A histidine sits on a loop of the target, a phage tail assembly protein from Comamonadaceae, and this loop and the nearby helices form the site for a 66-residue minibinder. All structures and outcomes here are computed rather than measured, with effects on binding read from models of the complex.

Target sequence: MSVKGITITGTLKQGVEVAGVLHRDFEMRLPTLGDNIDAVDQVGGHNGVAVNAALMARQLVRLGTLEPKQITYDLLCSMHPSDYNQLDAASGELEKKRQAAIAAAPNSSASATDSSKPV

Starting binder: SAFTEPYRYYQKQLKELFREFIEKIKGLSGEDRKEAIKEFKERLLIIVKAFIRNMRMLIEMQRAQQ

In silico complex, binder last:
Amino acid sequence: MSVKGITITGTLKQGVEVAGVLHRDFEMRLPTLGDNIDAVDQVGGHNGVAVNAALMARQLVRLGTLEPKQITYDLLCSMHPSDYNQLDAASGELEKKRQAAIAAAPNSSASATDSSKPV
Amino acid sequence: SAFTEPYRYYQKQLKELFREFIEKIKGLSGEDRKEAIKEFKERLLIIVKAFIRNMRMLIEMQRAQQ
Repeated sequence: MSVKGITITGTLKQGVEVAGVLHRDFEMRLPTLGDNIDAVDQVGGHNGVAVNAALMARQLVRLGTLEPKQITYDLLCSMHPSDYNQLDAASGELEKKRQAAIAAAPNSSASATDSSKPV
Repeated sequence: SAFTEPYRYYQKQLKELFREFIEKIKGLSGEDRKEAIKEFKERLLIIVKAFIRNMRMLIEMQRAQQ
């Protein structure tokens, strides 16, 4: 895992039913630049709702007991609006967690190491 | 120009949502009417927030290309 490990968990109010099973528990990770690029590549840049859905599908590391490959753009587009808004709010909270972690981190670039060694 | 198509799509989404709401609210009263209004507000929030985020992303991408 190359990410900081910052995630947020929650339980959808409605949930998504797949093959007779209701899935409600989720875990969402921070997006990367690559996730954003991949989302725009998948759905185009003109529809902001589609871009956001495609992005969040990539951020969901878990939704109930679904296999990761089942957490798709189409699945997110099928969600009740209140559940979609709940995930979108969780995305906002993740960004707040990221900013807080950055503000609390010591300045690690203050090192005096020899990585700039001359030739 | 990079903003024209996303903005026109956003306007279309709003018009469609509003048209759907007007049709749905006809003949509704009491609790059915309250649920229709709640759903409308939820769907409106999705469209507006996604548009603002998309515009911010496009602006940031355009600045990075300067």

The binder's first helix meets target loop residues His46 and Asn47, while its second runs from target Pro81 and Asn85, past the loop, to Asn36 and Val40. Each variant is built on, and compared with, the best design so far, called the template. Substitutions always refer to the binder.

The second-helix substitution p.Lys49Asn leaves the modelled interaction about as strong as before. Lysine forms a salt bridge with target Asp88, which the shorter, neutral asparagine only grazes. The charge pair seems to contribute little overall, and the template keeps lysine.

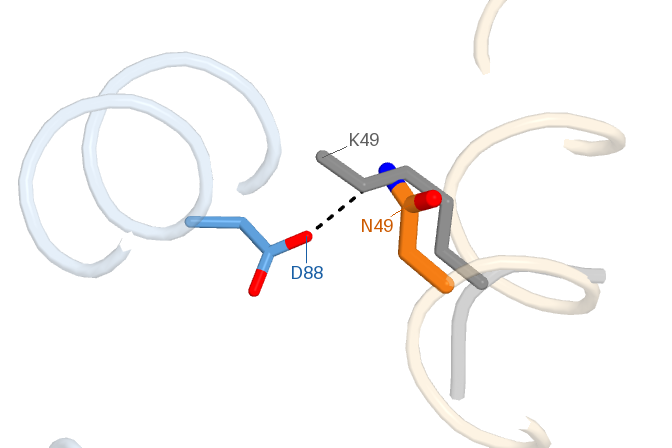
Close-up of p.Lys49Asn beside target Asp88, with the old side chain gray, the new one orange and target residues blue. The close-ups each come from a single predicted structure, whose polar contacts are dashed; the text follows the consensus of the predictions, so the two can differ.

One position along, p.Ala50Gly is predicted to stabilize the complex. Alanine rests against target Gly48 and Val49, whereas glycine just brushes these and Asn52. Removing the methyl group may let the helix settle more comfortably against the target. This variant becomes the template.

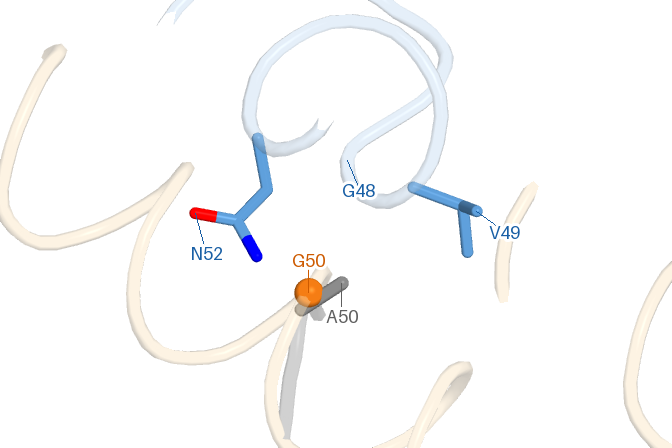
The p.Ala50Gly site with target Gly48, Val49 and Asn52.

With p.Glu5Ser and p.Tyr9Phe in the first helix, the modelled interaction gets much weaker. Both original residues lie against target His46, and the tyrosine also contacts and hydrogen-bonds to target Asn47. The variant cannot be placed reliably on the target, so its contacts are unknown, and neither substitution can be blamed alone.

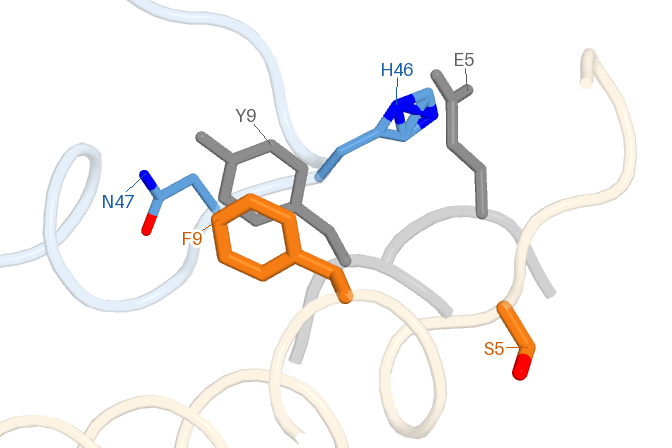
Substitutions p.Glu5Ser and p.Tyr9Phe near target His46 and Asn47.

In the second helix, p.Asn54Ser is predicted to destabilize the complex. Asparagine hydrogen-bonds to the backbone of target Gly45 and leans on Gly48; serine bonds to the backbone of His46 and Gly48 instead. Binder Arg53 gains packing against target Gly48 and Asn52 but loses its hydrogen bond to Ser91. Binder Tyr9 loses its bond to target Asn47, and binder Met57 leaves target Asn36. The shorter side chain may shift the wider interface.

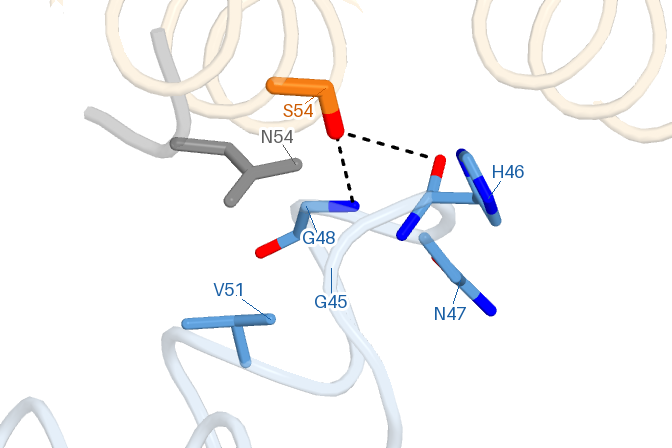
View of p.Asn54Ser among target Gly45, His46, Asn47, Gly48 and Val51.

Combining p.Pro6Ala, p.Tyr9Phe, p.Glu42Gln and p.Lys49Val makes the modelled interaction far weaker. In the template, binder Pro6 and Tyr9 meet the target loop, binder Glu42 engages target Ser82 and Asn85, and binder Lys49 pairs with target Asp88. No dependable arrangement emerges for the variant, leaving the cause unresolved.

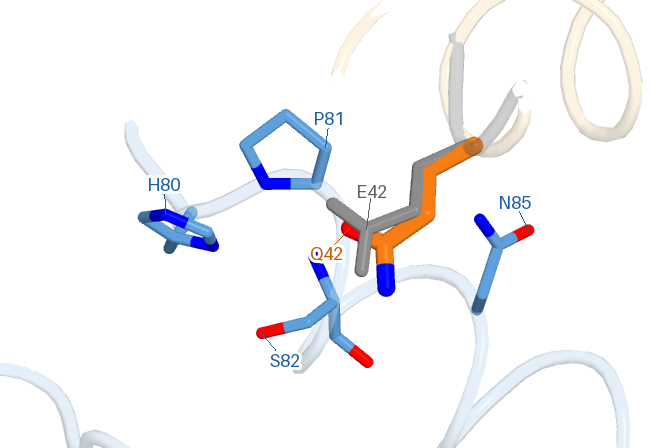
Substitution p.Glu42Gln, with the variant laid onto the template's pose, beside target His80, Pro81, Ser82 and Asn85.

Together, p.Glu5Asn, p.Pro6Ala, p.Leu45Ile and p.Ala64Tyr are predicted to destabilize the complex greatly. Binder Glu5 and Pro6 originally touch target His46, binder Leu45 touches target Asn85, and binder Ala64 has no consistent partner. The variant's placement is too uncertain to show which change matters.

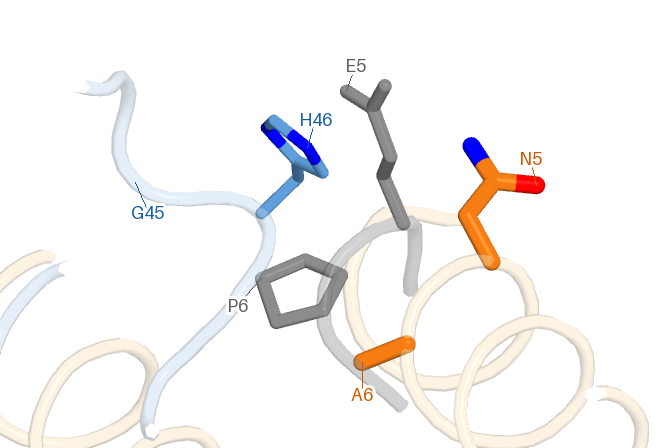
Substitutions p.Glu5Asn and p.Pro6Ala next to target Gly45 and His46.

With p.Arg43Ser in the second helix, the modelled interaction gets weaker. Arginine lies against target Pro81, while serine makes no lasting contact. Arginine's long side chain probably supplies a packing surface that serine is too short to offer.

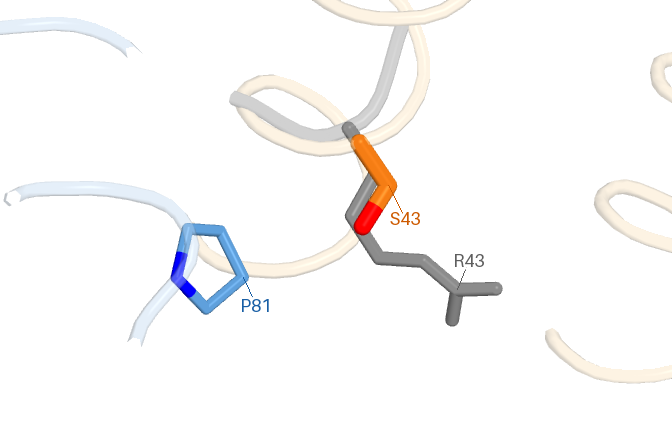
The p.Arg43Ser site beside target Pro81.

A variant carrying p.Tyr9Asn, p.Gly50Asp, p.Arg53Glu and p.Asn54His is predicted to destabilize the complex severely. Template Arg53 hydrogen-bonds to target Asn52, Ser91 and the Asp88 backbone, and forms a salt bridge with Asp88; the other three positions face the target loop or its neighbours. Glutamate could repel target Asp88, and aspartate could crowd the space where glycine outperforms alanine. Without a trustworthy pose or separate tests, both ideas remain conjecture.

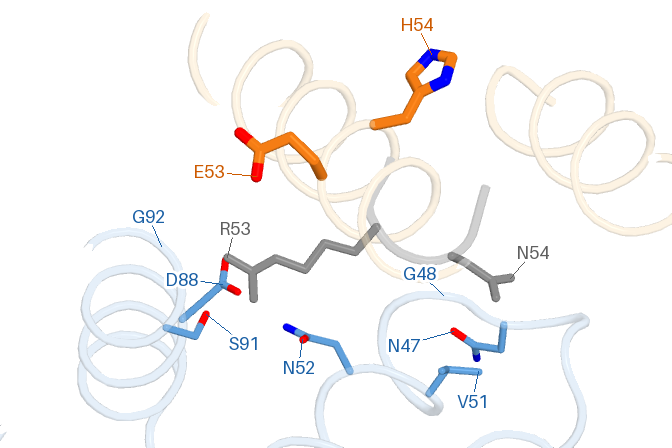
Substitutions p.Arg53Glu and p.Asn54His among target residues including Gly48, Asn52, Asp88 and Ser91.

Pairing p.Tyr9His with p.Leu58Ser weakens the modelled interaction. Histidine keeps tyrosine's packing against target His46 and Asn47 but lacks its hydrogen bond to Asn47. Binder position 58 has no regular target contact in either form. The cost could come from the altered loop contact or from serine supporting the binder's own fold less well than leucine.

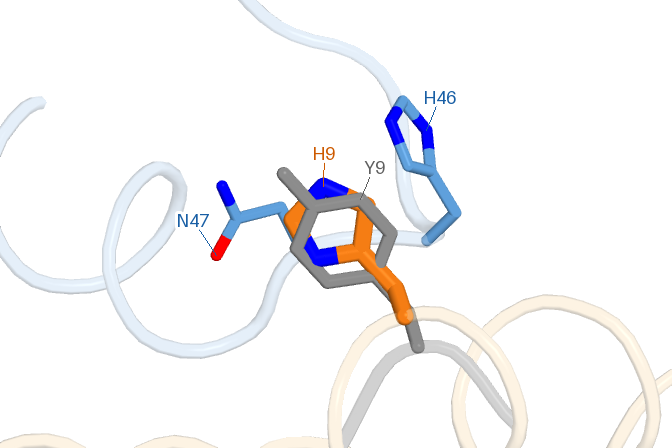
View of p.Tyr9His with target His46 and Asn47.

Pairing p.Tyr9Val with p.Asn54Leu strengthens the modelled interaction. Valine still touches target His46 and Asn47 without a hydrogen bond, so that bond is dispensable in this setting. Leucine trades asparagine's bond to the target Gly45 backbone for packing across Gly45, His46, Gly48 and Val51. This broader nonpolar cover plausibly helps, though neither substitution is tested alone. Both enter the template.

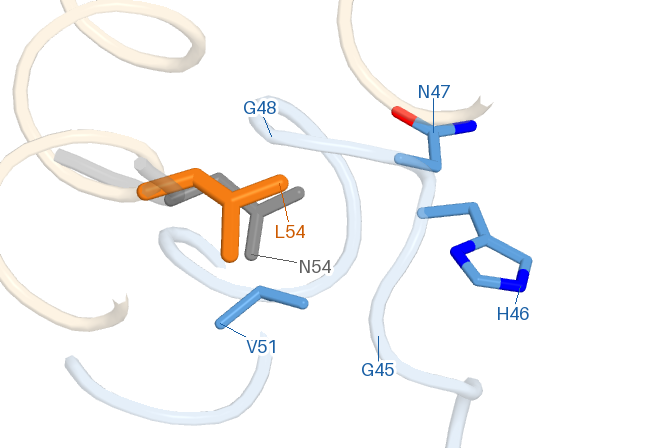
Substitution p.Asn54Leu among target Gly45, His46, Asn47, Gly48 and Val51.

The substitutions p.Pro6Ala and p.Leu45Thr, one in each helix, are predicted to destabilize the complex. Proline only skims target Gly45 and His46, whereas alanine sits against His46. Threonine, like leucine, contacts target Asn85. These contacts do not explain the loss, although threonine's lower preference for helices might contribute.

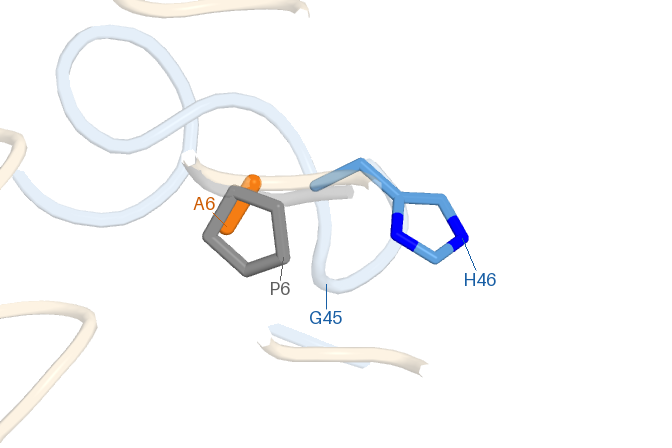
The p.Pro6Ala site near target Gly45 and His46.

With p.Glu5Lys, p.Pro6Glu, p.Ile46Met and p.Phe51Tyr, the modelled interaction gets weaker. Lysine retains contact with target His46, the new glutamate hydrogen-bonds to it, and either aromatic ring merely grazes target Gly48. Isoleucine nestles among target Val49, Pro81, Tyr84 and Asn85; methionine packs against only Val49 and Tyr84, with a backbone hydrogen bond to Asn85. Elsewhere the binder gains contacts with target Asn85, Leu55 and Asn36. A poorer fit of methionine may outweigh these gains, but its effect is not isolated.

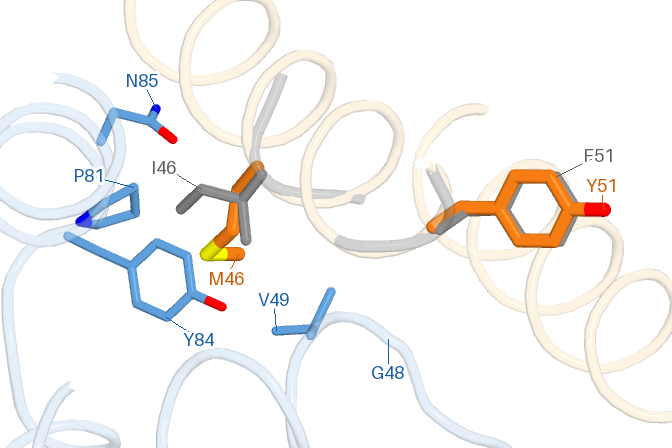
Substitutions p.Ile46Met and p.Phe51Tyr with target Gly48, Val49, Pro81, Tyr84 and Asn85.

Along the second helix, p.Glu42Asp, p.Met57Ile, p.Met61Phe and p.Ala64Leu together are predicted to stabilize the complex. Aspartate preserves the contact with target Ser82 and the backbone hydrogen bond to Asn85, and adds Pro81. Isoleucine stays on target Asn36 but gives up Val51. Binder positions 61 and 64 previously lack steady partners; now phenylalanine covers target Leu33, Asn36, Ile37 and Val40, and leucine meets Leu33. Binder Glu60 also gains a hydrogen bond to target Asn36. Burying this largely hydrophobic patch is a plausible reason, though the credit belongs to the set. All four are carried forward.

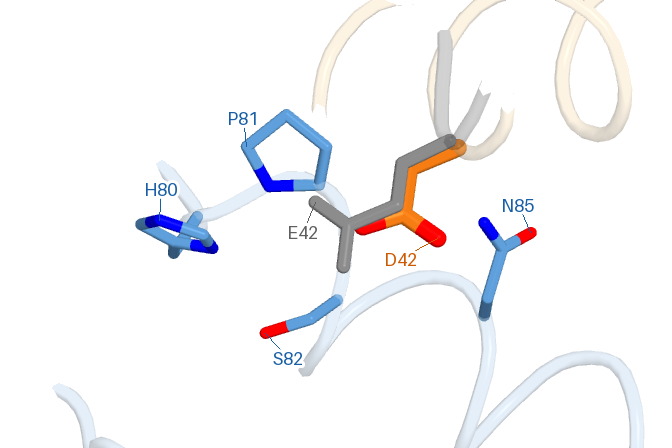
View of p.Glu42Asp beside target His80, Pro81, Ser82 and Asn85.

In the first helix, p.Gln13Val makes the modelled interaction much weaker. Glutamine hydrogen-bonds to target Asn47, which valine's short, nonpolar side chain cannot do, and the variant finds no reliable position on the target. That bond may help anchor the helix to the loop.

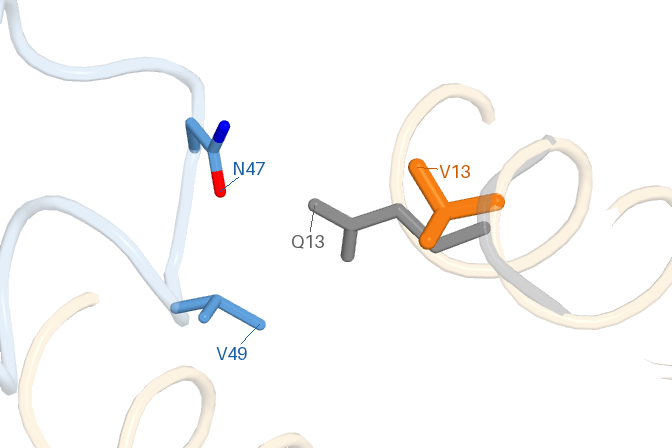
Substitution p.Gln13Val, with the variant laid onto the template's pose, near target Asn47 and Val49.

On its own, p.Arg53Tyr is predicted to destabilize the complex. In this template, the second-helix arginine hydrogen-bonds to target Asn52, Gln59 and Ser91 and rests on Leu55. Tyrosine instead bonds to target Asn36 and lies against Val51, Asn52 and Leu55. Meanwhile, binder Leu54 loses target Val51, and binder Ile57 and Glu60 lose target Asn36. The rigid ring apparently cannot replace arginine's branching hydrogen bonds and may displace its neighbours.

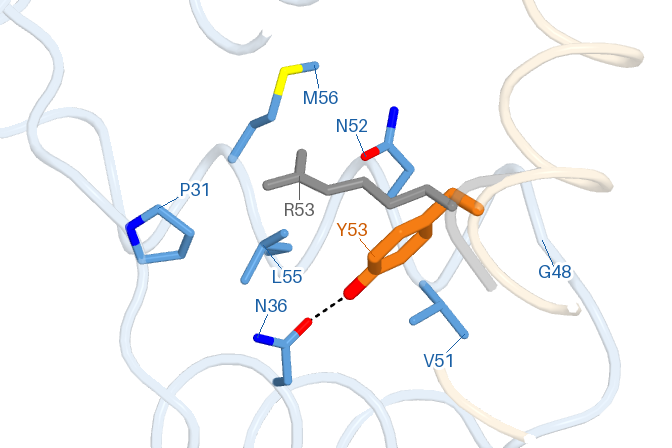
The p.Arg53Tyr site among target residues including Asn36, Val51, Asn52 and Leu55.

With p.Ile46Glu in the second helix, the modelled interaction becomes far weaker. Isoleucine occupies the space between target Val49, Pro81, Tyr84 and Asn85, while the variant yields no credible pose. Burying a carboxylate in these mostly nonpolar surroundings is probably costly.

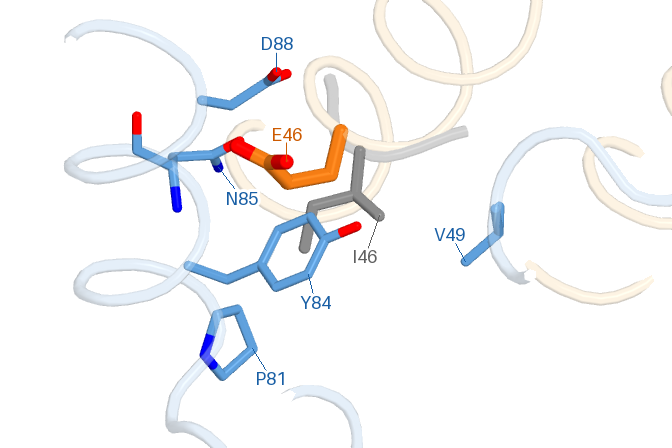
Substitution p.Ile46Glu, with the variant laid onto the template's pose, among target Val49, Pro81, Tyr84, Asn85 and Asp88.

The best design overall carries p.Tyr9Val, p.Glu42Asp, p.Ala50Gly, p.Asn54Leu, p.Met57Ile, p.Met61Phe and p.Ala64Leu. Its modelled interaction is far stronger than that of the starting binder, and its interface is predicted with confidence.

Final binder: SAFTEPYRVYQKQLKELFREFIEKIKGLSGEDRKEAIKEFKDRLLIIVKGFIRLMRILIEFQRLQQ

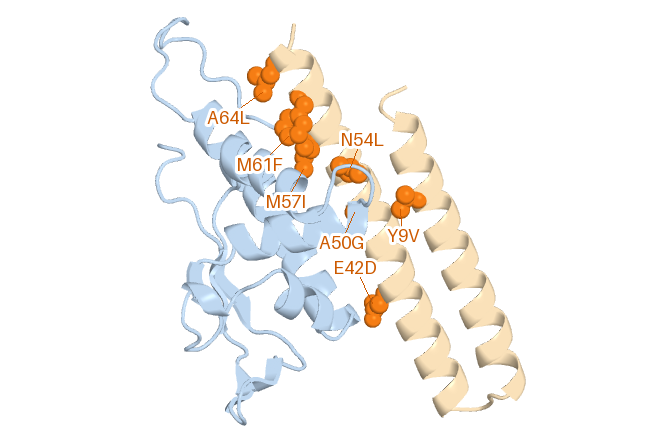
The whole final complex, with the target pale blue, the binder pale orange and side chains that differ from the start as orange spheres.

Against this target, the predictions favor a binder that combines nonpolar packing with a few long polar side chains. Single substitutions give the clearest support for hydrophobic Ile46 facing target Val49, Pro81 and Tyr84; Gln13 hydrogen-bonding to target Asn47; Arg53 reaching target Asn52, Gln59 and Ser91; long Arg43 against target Pro81; and tiny Gly50 opposite target Gly48 and Val49. Evidence from grouped substitutions also favors nonpolar Val9 and Leu54 around the target's His46 loop, Asp42 beside target Pro81 and Ser82, and hydrophobic Ile57, Phe61 and Leu64 along the target helix from Leu33 to Val40. The salt bridge from binder Lys49 appears optional.

On the binder, the predictions disfavor a negative charge at position 46, valine at 13, tyrosine at 53, and shortening 43 or 54 to serine. They also caution against simply adding contacts, since a variant can gain new ones and still be predicted to bind more weakly.